An arginine on a loop, with a second arginine right beside it, is the most distinctive residue of this site on an acyl dehydratase from Pseudomonas. The binder is an antibody Fv with a heavy chain (HC) and a light chain (LC). Every structure and every effect on binding described here is a computed estimate, plausible but not measured.

Target sequence: MPLIEIGQALPERQYSPGTVQLFLYNAAIWNAHRIHYDLAYARESEGHPALLVDGPLQGDWLTQLLYDWMADADELVAFEYSNRRAAYVGDVFTAKGEIQAVEGNCITLLLQLVNQQGQATTVGRATVRKA

Starting design: VH: QVQLVQSGAEVKKPGASVKVSCKASGYTFTSFSMNWVRQAPRQGLEWMGMIKTGDGKTRYAQKFKDRVTMTRDTSTSTVYMELSSLRSEDTAVYYCARTLSVDVDLDFDYWGQGTLVTVSS VL: DIVMTQTPLSLSVTPGQPASISCRSSESLLDKFLFDDLYWYLHKPGQPPQLLIYLNVFGDSGVPDRFSGSGSGTDFTLKISRVEAEDVGVYYCMQHKSSPITFGGGTKVEIK

Folding the sequences together gives this model.
Amino acid sequence: MPLIEIGQALPERQYSPGTVQLFLYNAAIWNAHRIHYDLAYARESEGHPALLVDGPLQGDWLTQLLYDWMADADELVAFEYSNRRAAYVGDVFTAKGEIQAVEGNCITLLLQLVNQQGQATTVGRATVRKA
Amino acid sequence: QVQLVQSGAEVKKPGASVKVSCKASGYTFTSFSMNWVRQAPRQGLEWMGMIKTGDGKTRYAQKFKDRVTMTRDTSTSTVYMELSSLRSEDTAVYYCARTLSVDVDLDFDYWGQGTLVTVSS
Amino acid sequence: DIVMTQTPLSLSVTPGQPASISCRSSESLLDKFLFDDLYWYLHKPGQPPQLLIYLNVFGDSGVPDRFSGSGSGTDFTLKISRVEAEDVGVYYCMQHKSSPITFGGGTKVEIK
Repeated sequence: MPLIEIGQALPERQYSPGTVQLFLYNAAIWNAHRIHYDLAYARESEGHPALLVDGPLQGDWLTQLLYDWMADADELVAFEYSNRRAAYVGDVFTAKGEIQAVEGNCITLLLQLVNQQGQATTVGRATVRKA
Repeated sequence: QVQLVQSGAEVKKPGASVKVSCKASGYTFTSFSMNWVRQAPRQGLEWMGMIKTGDGKTRYAQKFKDRVTMTRDTSTSTVYMELSSLRSEDTAVYYCARTLSVDVDLDFDYWGQGTLVTVSS
Repeated sequence: DIVMTQTPLSLSVTPGQPASISCRSSESLLDKFLFDDLYWYLHKPGQPPQLLIYLNVFGDSGVPDRFSGSGSGTDFTLKISRVEAEDVGVYYCMQHKSSPITFGGGTKVEIK
């Protein structure tokens, strides 16, 4: 059984989204913003070098990291995230987690999604109750 | 490979002006803000102001607002900080430092090498 | 303006021993996403300042895990679990919760 210790890292996950994945994601959440599918618009109107990955998709990736680590009976009690840097199609992202605190059966985790340059695009914090 | 390269050291007399440049490379210049921070001898770090490189809007610390002007040239990816009416207490190392502009930023992830400005009679 | 107060002004540490630096802000730095808008920098002689910790709790890429930030709201601490010779320099806390950006007065860390 793995130990639960402050500073312990979660198993990492990698993501490299393509335009097809973004198309399907945007359709599922009804997000028609042109920065996610219209490269000329993203470049010319908003000054981005590539199409942008949705903010909520990055949050979803952090929850996937959590659920991979959680046992079936564990409960996600709280989750917050904040998009801090633009995330682009063509980048490779790594979702990372670290145990910040253990109080009884409640575990607080710090979460990051980082690009291939090690720069955080999204940060998060979660509280998990162990069964 | 983000890089911020500043102009060289300057020696000025009281009452003169100085213009320090900071050339950026390795990223989309107009998506970030550029800040200027100085450190006088035996003093801490002091923020002077910032410029949004996309639209040229500036915000200056109250202490400097009557003497500082920040501009940018998007064609050369360069920002400039001009400080007028120099005094001996303006002797300092001046740094440019990048932050992501708009809404929510991670501050000062890259800094220039610094420019020593010496003000002496 | 948010005033940032650091203590101590200087710290002389035997190599391998822990060190702590305190930073207090005159106003809460907690943002609307419940993260503290607090940063720690190390300024070594002859180099530009180096980011160590962002949003109080996250280590910057390549920063050793012996550096950690803690606290919340108005009271913050940078801890170095085992000070090494390369850690000498002046440490600054900084806030960007509101304009203008302000720094603490700095804490000089030396090896004794």

Numbering runs sequentially along each chain and follows no antibody scheme. Binder residues carry HC or LC, and all others belong to the target. At the start, the target's R84 forms a salt bridge with LC D31 and lies against HC V104, HC L106 and LC L55, while R85 pairs with HC D109. LC F35 and LC F58 rest on the neighboring strands. Each round is compared with the reference, meaning the best design so far.

The first round tries HC D105T in CDR-H3, where the aspartate only grazes R84. After this edit, the binder is predicted to show parity in affinity with the reference. The threonine is just as peripheral, and HC L106 slips off R84. The aspartate makes no salt bridge, which probably explains why its charge is dispensable. The starting design remains the reference.

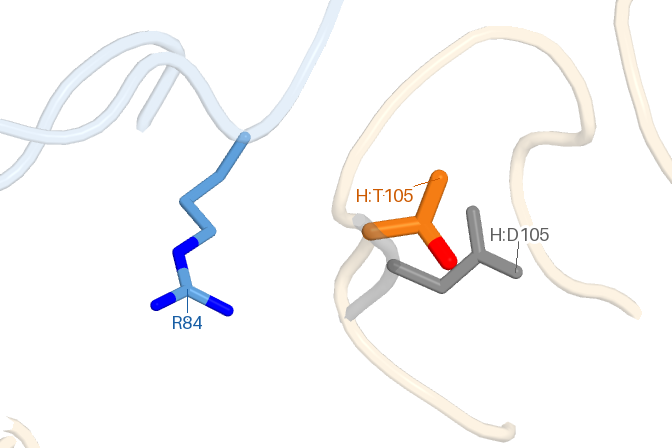
HC D105T beside target R84, with the old side chain in gray, the new one in orange and the target in blue. Here and below, any dashes link polar atoms that lie close in one sampled model; a bond that most other predictions lack is treated as absent in the text.

Round two tries LC G59R in CDR-L2, replacing a glycine that has no settled contact with the target. Predicted affinity increases over the reference. The arginine forms a salt bridge with E98 on a target strand, and LC F35 gains contact with Y81. A long, positive side chain apparently reaches an acid that glycine leaves unused. The edit is carried forward.

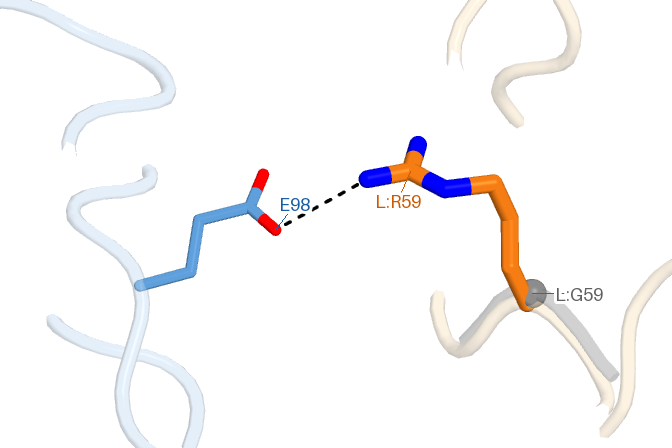
LC G59R with target E98.

Round three combines HC L100Y in CDR-H3 with LC F58G in CDR-L2. The leucine leans on R85, and the phenylalanine covers L110, Q112 and V123. The variant is predicted to be strongly affinity-lowering. It cannot be placed reliably on the target, so its contacts are unknown. Glycine may leave a largely hydrophobic patch bare, or tyrosine may crowd the arginine loop, but the two effects cannot be separated. Neither edit is kept.

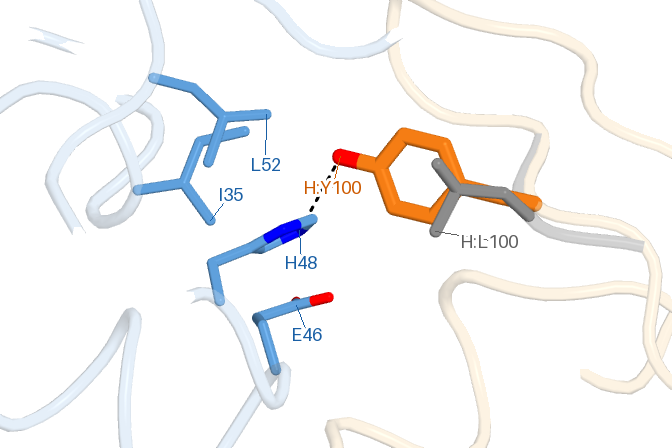
HC L100Y, with the old binder laid onto the new pose, near target I35, E46, H48 and L52.

Round four pairs HC D107W in CDR-H3 with LC F35S in CDR-L1. The aspartate just brushes R85, while the phenylalanine lies across two strands, touching E80, Y81, S82, V123, G124 and R125. Swap in both and the binder is expected to end up much weaker, with no dependable pose. Serine is too small to cover the ring's footprint, and tryptophan adds bulk while removing a negative charge near the arginines. Either could be responsible, and both are dropped.

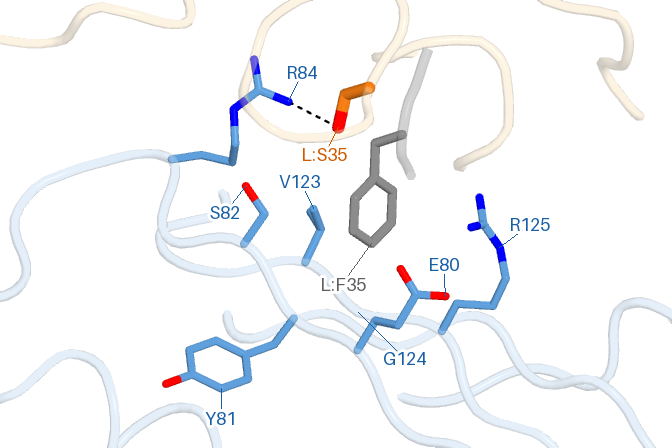
LC F35S with target E80, Y81, S82, R84, V123, G124 and R125.

Round five tries LC F33K in CDR-L1, where the phenylalanine rests on S82. After this edit, the binder shows a modelled loss in affinity relative to the reference. The lysine only skims S82, and LC F35 loses Y81. In this setting, the ring may help seat the loop against the strand. The reference stands.

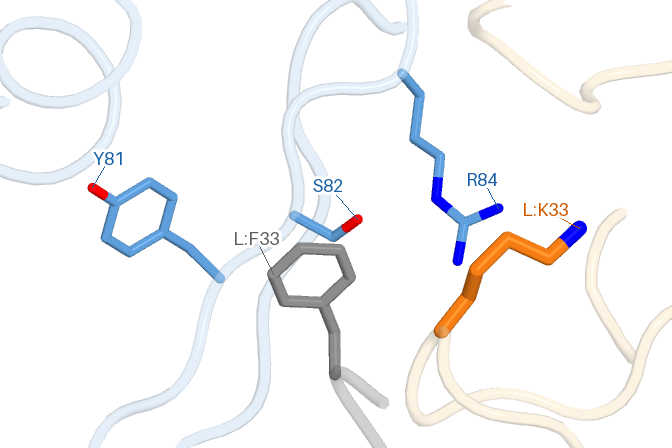
LC F33K with target Y81, S82 and R84.

Round six tries LC F35Q, replacing the ring that spans E80 to S82 and V123 to R125. Computed affinity decreases sharply, and no trustworthy pose emerges. Glutamine is larger than serine but still polar, so the position probably depends on a broad, flat, hydrophobic face. This also suggests that losing the ring could suffice to explain round four, though it does not clear HC D107W. The edit is discarded.

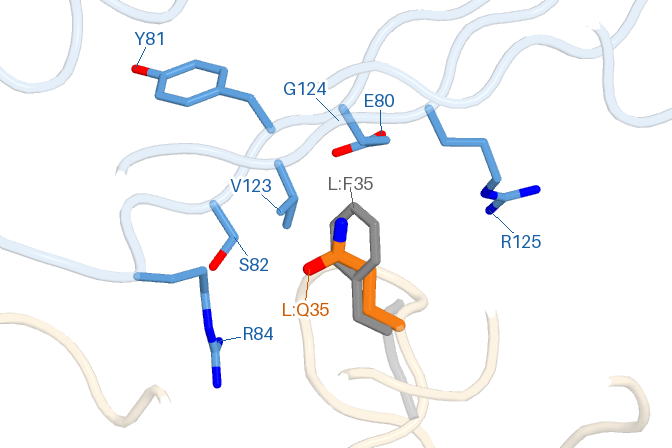
LC F35Q with target E80, Y81, S82, R84, V123, G124 and R125.

Round seven tries HC T28N in CDR-H1, where the threonine makes glancing contact with P49. The variant is predicted to be affinity-preserving. Asparagine meets P49 just as lightly, and exchanging one small polar residue for another at the rim seems to matter little. The reference keeps its threonine.

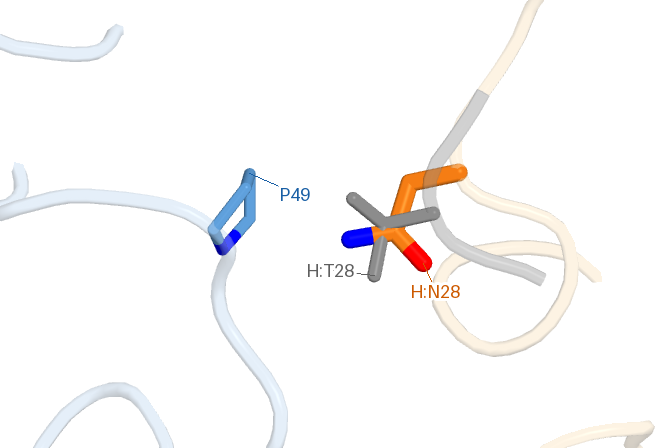
HC T28N with target P49.

Round eight tries HC V104T in CDR-H3, where the valine sits against R84. With threonine swapped in, the binder is expected to bind much like the reference. The new residue preserves the packing and adds a hydrogen bond to the backbone of R84. That bond may only repay the cost of taking a hydroxyl out of water. Valine stays.

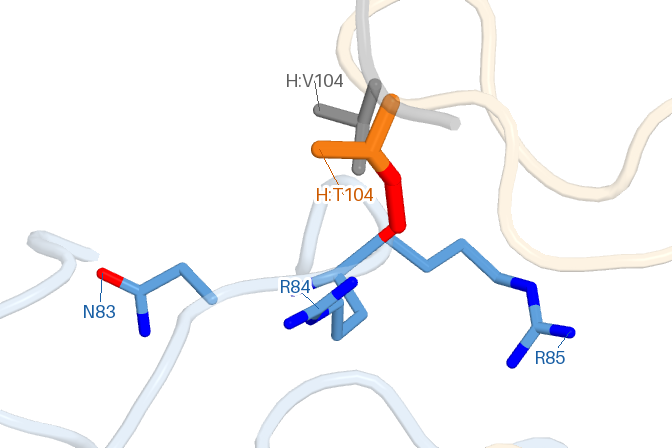
HC V104T with target N83, R84 and R85.

Round nine combines HC D107E with LC D31I in CDR-L1. The HC aspartate lies at the fringe of R85, and the LC aspartate forms a salt bridge with R84. After these edits, the binder is predicted to lose affinity relative to the reference. The glutamate takes over the bridge to R84, while the isoleucine finds no steady partner. LC Y54 gains contact with R84, but HC V104 loses it, LC F33 leaves S82 and LC F35 leaves Y81. The new bridge may fail to offset the looser CDR-L1 packing, although neither edit can be blamed individually. Both are set aside.

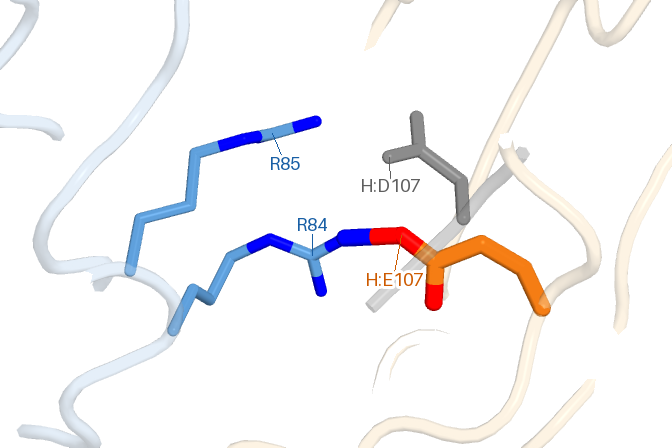
HC D107E with target R84 and R85.

Round ten tries HC R98T at the base of CDR-H3. This arginine lies near the like-charged R85 in the starting design and scarcely reaches Q119 in the reference. Predicted affinity is maintained. The threonine makes no lasting contact, and HC L100 comes away from R85. Any relief of charge repulsion may be small or cancelled by the lost packing. The edit is not adopted.

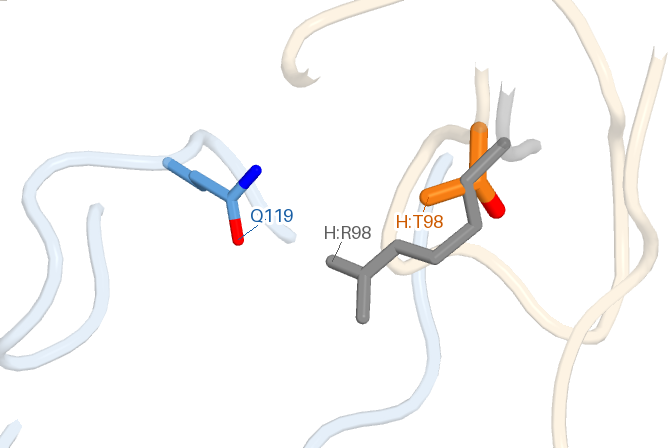
HC R98T with target Q119.

Round eleven tries LC L55K in CDR-L2, where the leucine touches R84 and V123. The variant is modelled as affinity-enhancing. The lysine has no steady target contact, so direct interactions do not explain the gain. Around it, R84 trades its salt bridge with LC D31 for one with HC D107, and leaves HC V104 and HC L106 for HC L100. HC T28 also settles against G47. The lysine may nudge R84 toward a more favorable set of partners. This design becomes the reference.

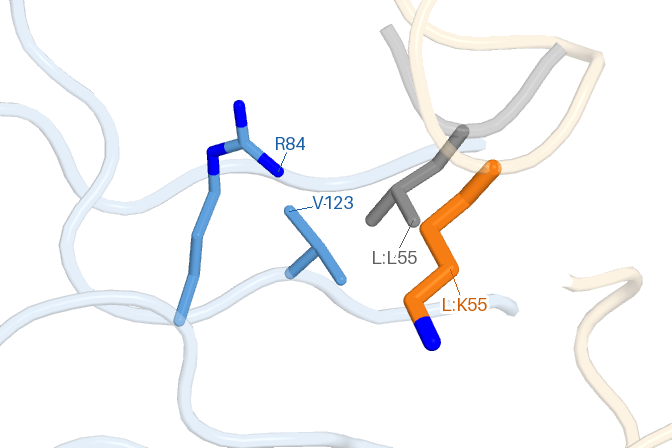
LC L55K with target R84 and V123.

Round twelve combines HC S31L in CDR-H1 with LC F33K. The serine hydrogen-bonds to the backbone of G47, and the phenylalanine lies on S82. Swap in the pair and the result is a predicted stronger binder. The leucine nestles against H48 and the lysine holds on to S82, while LC Y54 loses its hydrogen bond to Q112. Because LC F33K alone is unfavorable in round five, it is tempting to credit the leucine. However, the reference now includes LC L55K, which may change how LC K33 fits, so the gain belongs to the pair. Both are carried forward.

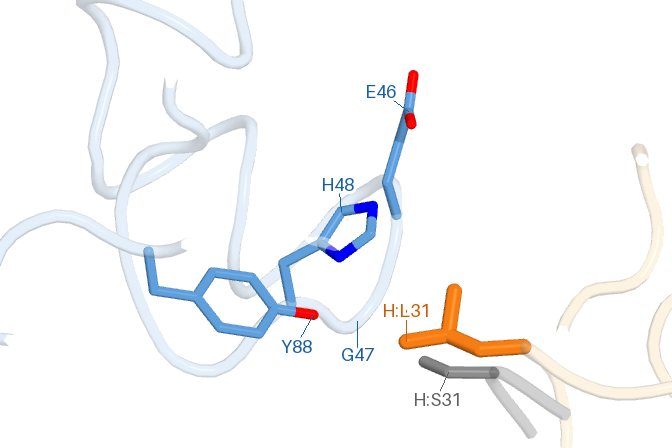
HC S31L with target E46, G47, H48 and Y88.

Round thirteen pairs HC D107S with LC K55L. The aspartate bridges to R84, and the lysine has no regular partner on the target. After these edits, the binder shows a large computed loss in affinity. The serine makes no stable contact, and the restored leucine lies against R84. HC L100 loses R84, and LC F35 shifts from E80 and Y81 toward V123. LC Y54 regains Q112 and LC S61 regains G118, evidently without compensating. The pair probably dismantles the arrangement around R84 from round eleven, though each edit's share is unknown. Neither is retained.

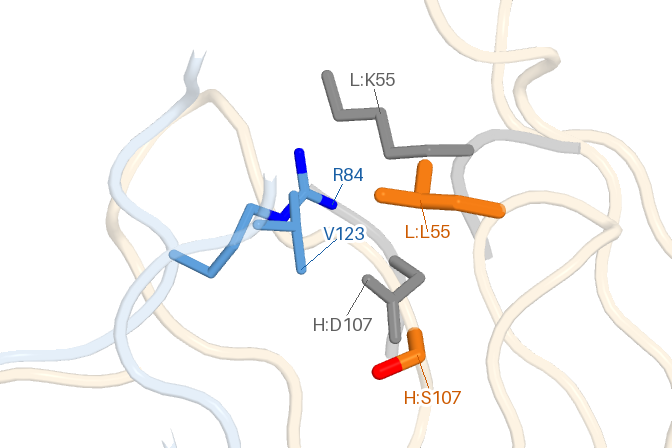
LC K55L and HC D107S with target R84 and V123.

Round fourteen tries LC V57I with LC F58I in CDR-L2. The valine touches L110, and the phenylalanine covers L110, V123 and G124. Predicted affinity falls far below that of the reference. Both isoleucines still reach L110, and LC I58 also meets Q112 and V123, but HC D109 loses its salt bridge with R85. The local contacts hardly explain so large a drop. Two adjacent isoleucines may fit the strands differently enough to shift the binder and disturb that bridge. The reference is unchanged.

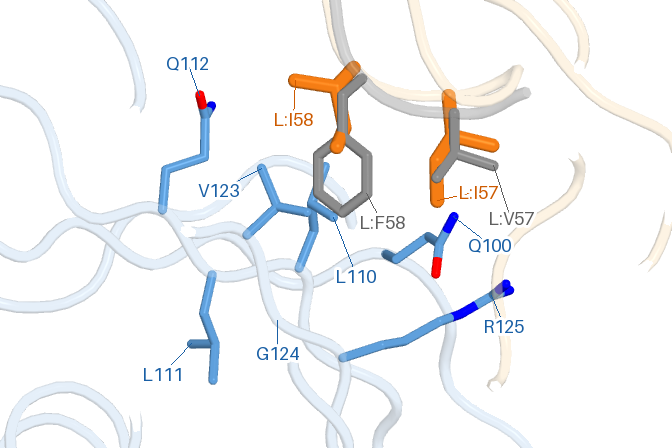
LC V57I and LC F58I with target Q100, L110, L111, Q112, V123, G124 and R125.

The best design overall comes from round twelve and carries HC S31L, LC F33K, LC L55K and LC G59R. It is predicted to bind far better than the start, and its interface is modelled with confidence.

Final design: VH: QVQLVQSGAEVKKPGASVKVSCKASGYTFTLFSMNWVRQAPRQGLEWMGMIKTGDGKTRYAQKFKDRVTMTRDTSTSTVYMELSSLRSEDTAVYYCARTLSVDVDLDFDYWGQGTLVTVSS VL: DIVMTQTPLSLSVTPGQPASISCRSSESLLDKKLFDDLYWYLHKPGQPPQLLIYKNVFRDSGVPDRFSGSGSGTDFTLKISRVEAEDVGVYYCMQHKSSPITFGGGTKVEIK

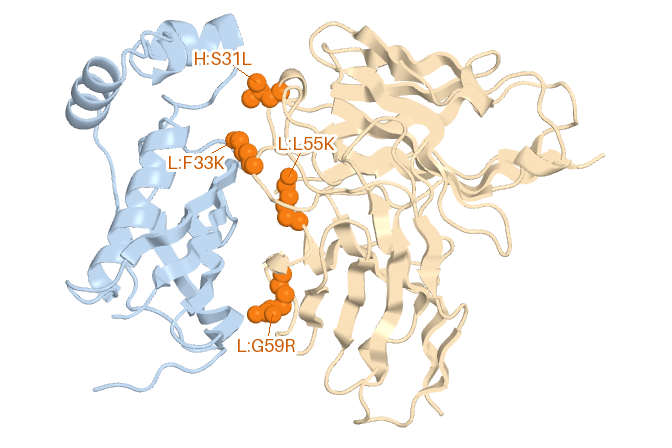
The whole final complex, with the target in pale blue, the binder in pale orange and the side chains that differ from the start as orange spheres.

Against this target, the predictions favor aromatic cover on the strands and acidic partners for the arginine loop. The clearest requirement is the ring of LC F35, lying over E80 to S82, G124 and R125. LC V57 and LC F58 cover the patch around L110, though the case for keeping them rests on paired edits. HC D107 and HC D109 supply salt bridges to R84 and R85 respectively, with the hydrophobic HC L100 against both arginines.

Around that core, the predictions favor arginine at LC 59 to reach E98 and lysine at LC 55, which seems to act indirectly. Leucine at HC 31 against H48 is favored in company with lysine at LC 33. The edits tried at HC 28, 98, 104 and 105 make little predicted difference, even when they add a hydrogen bond. The predictions argue against polar replacements for LC F35, combinations that remove the ring of LC F58, and removing the acid at HC 107 together with the lysine at LC 55.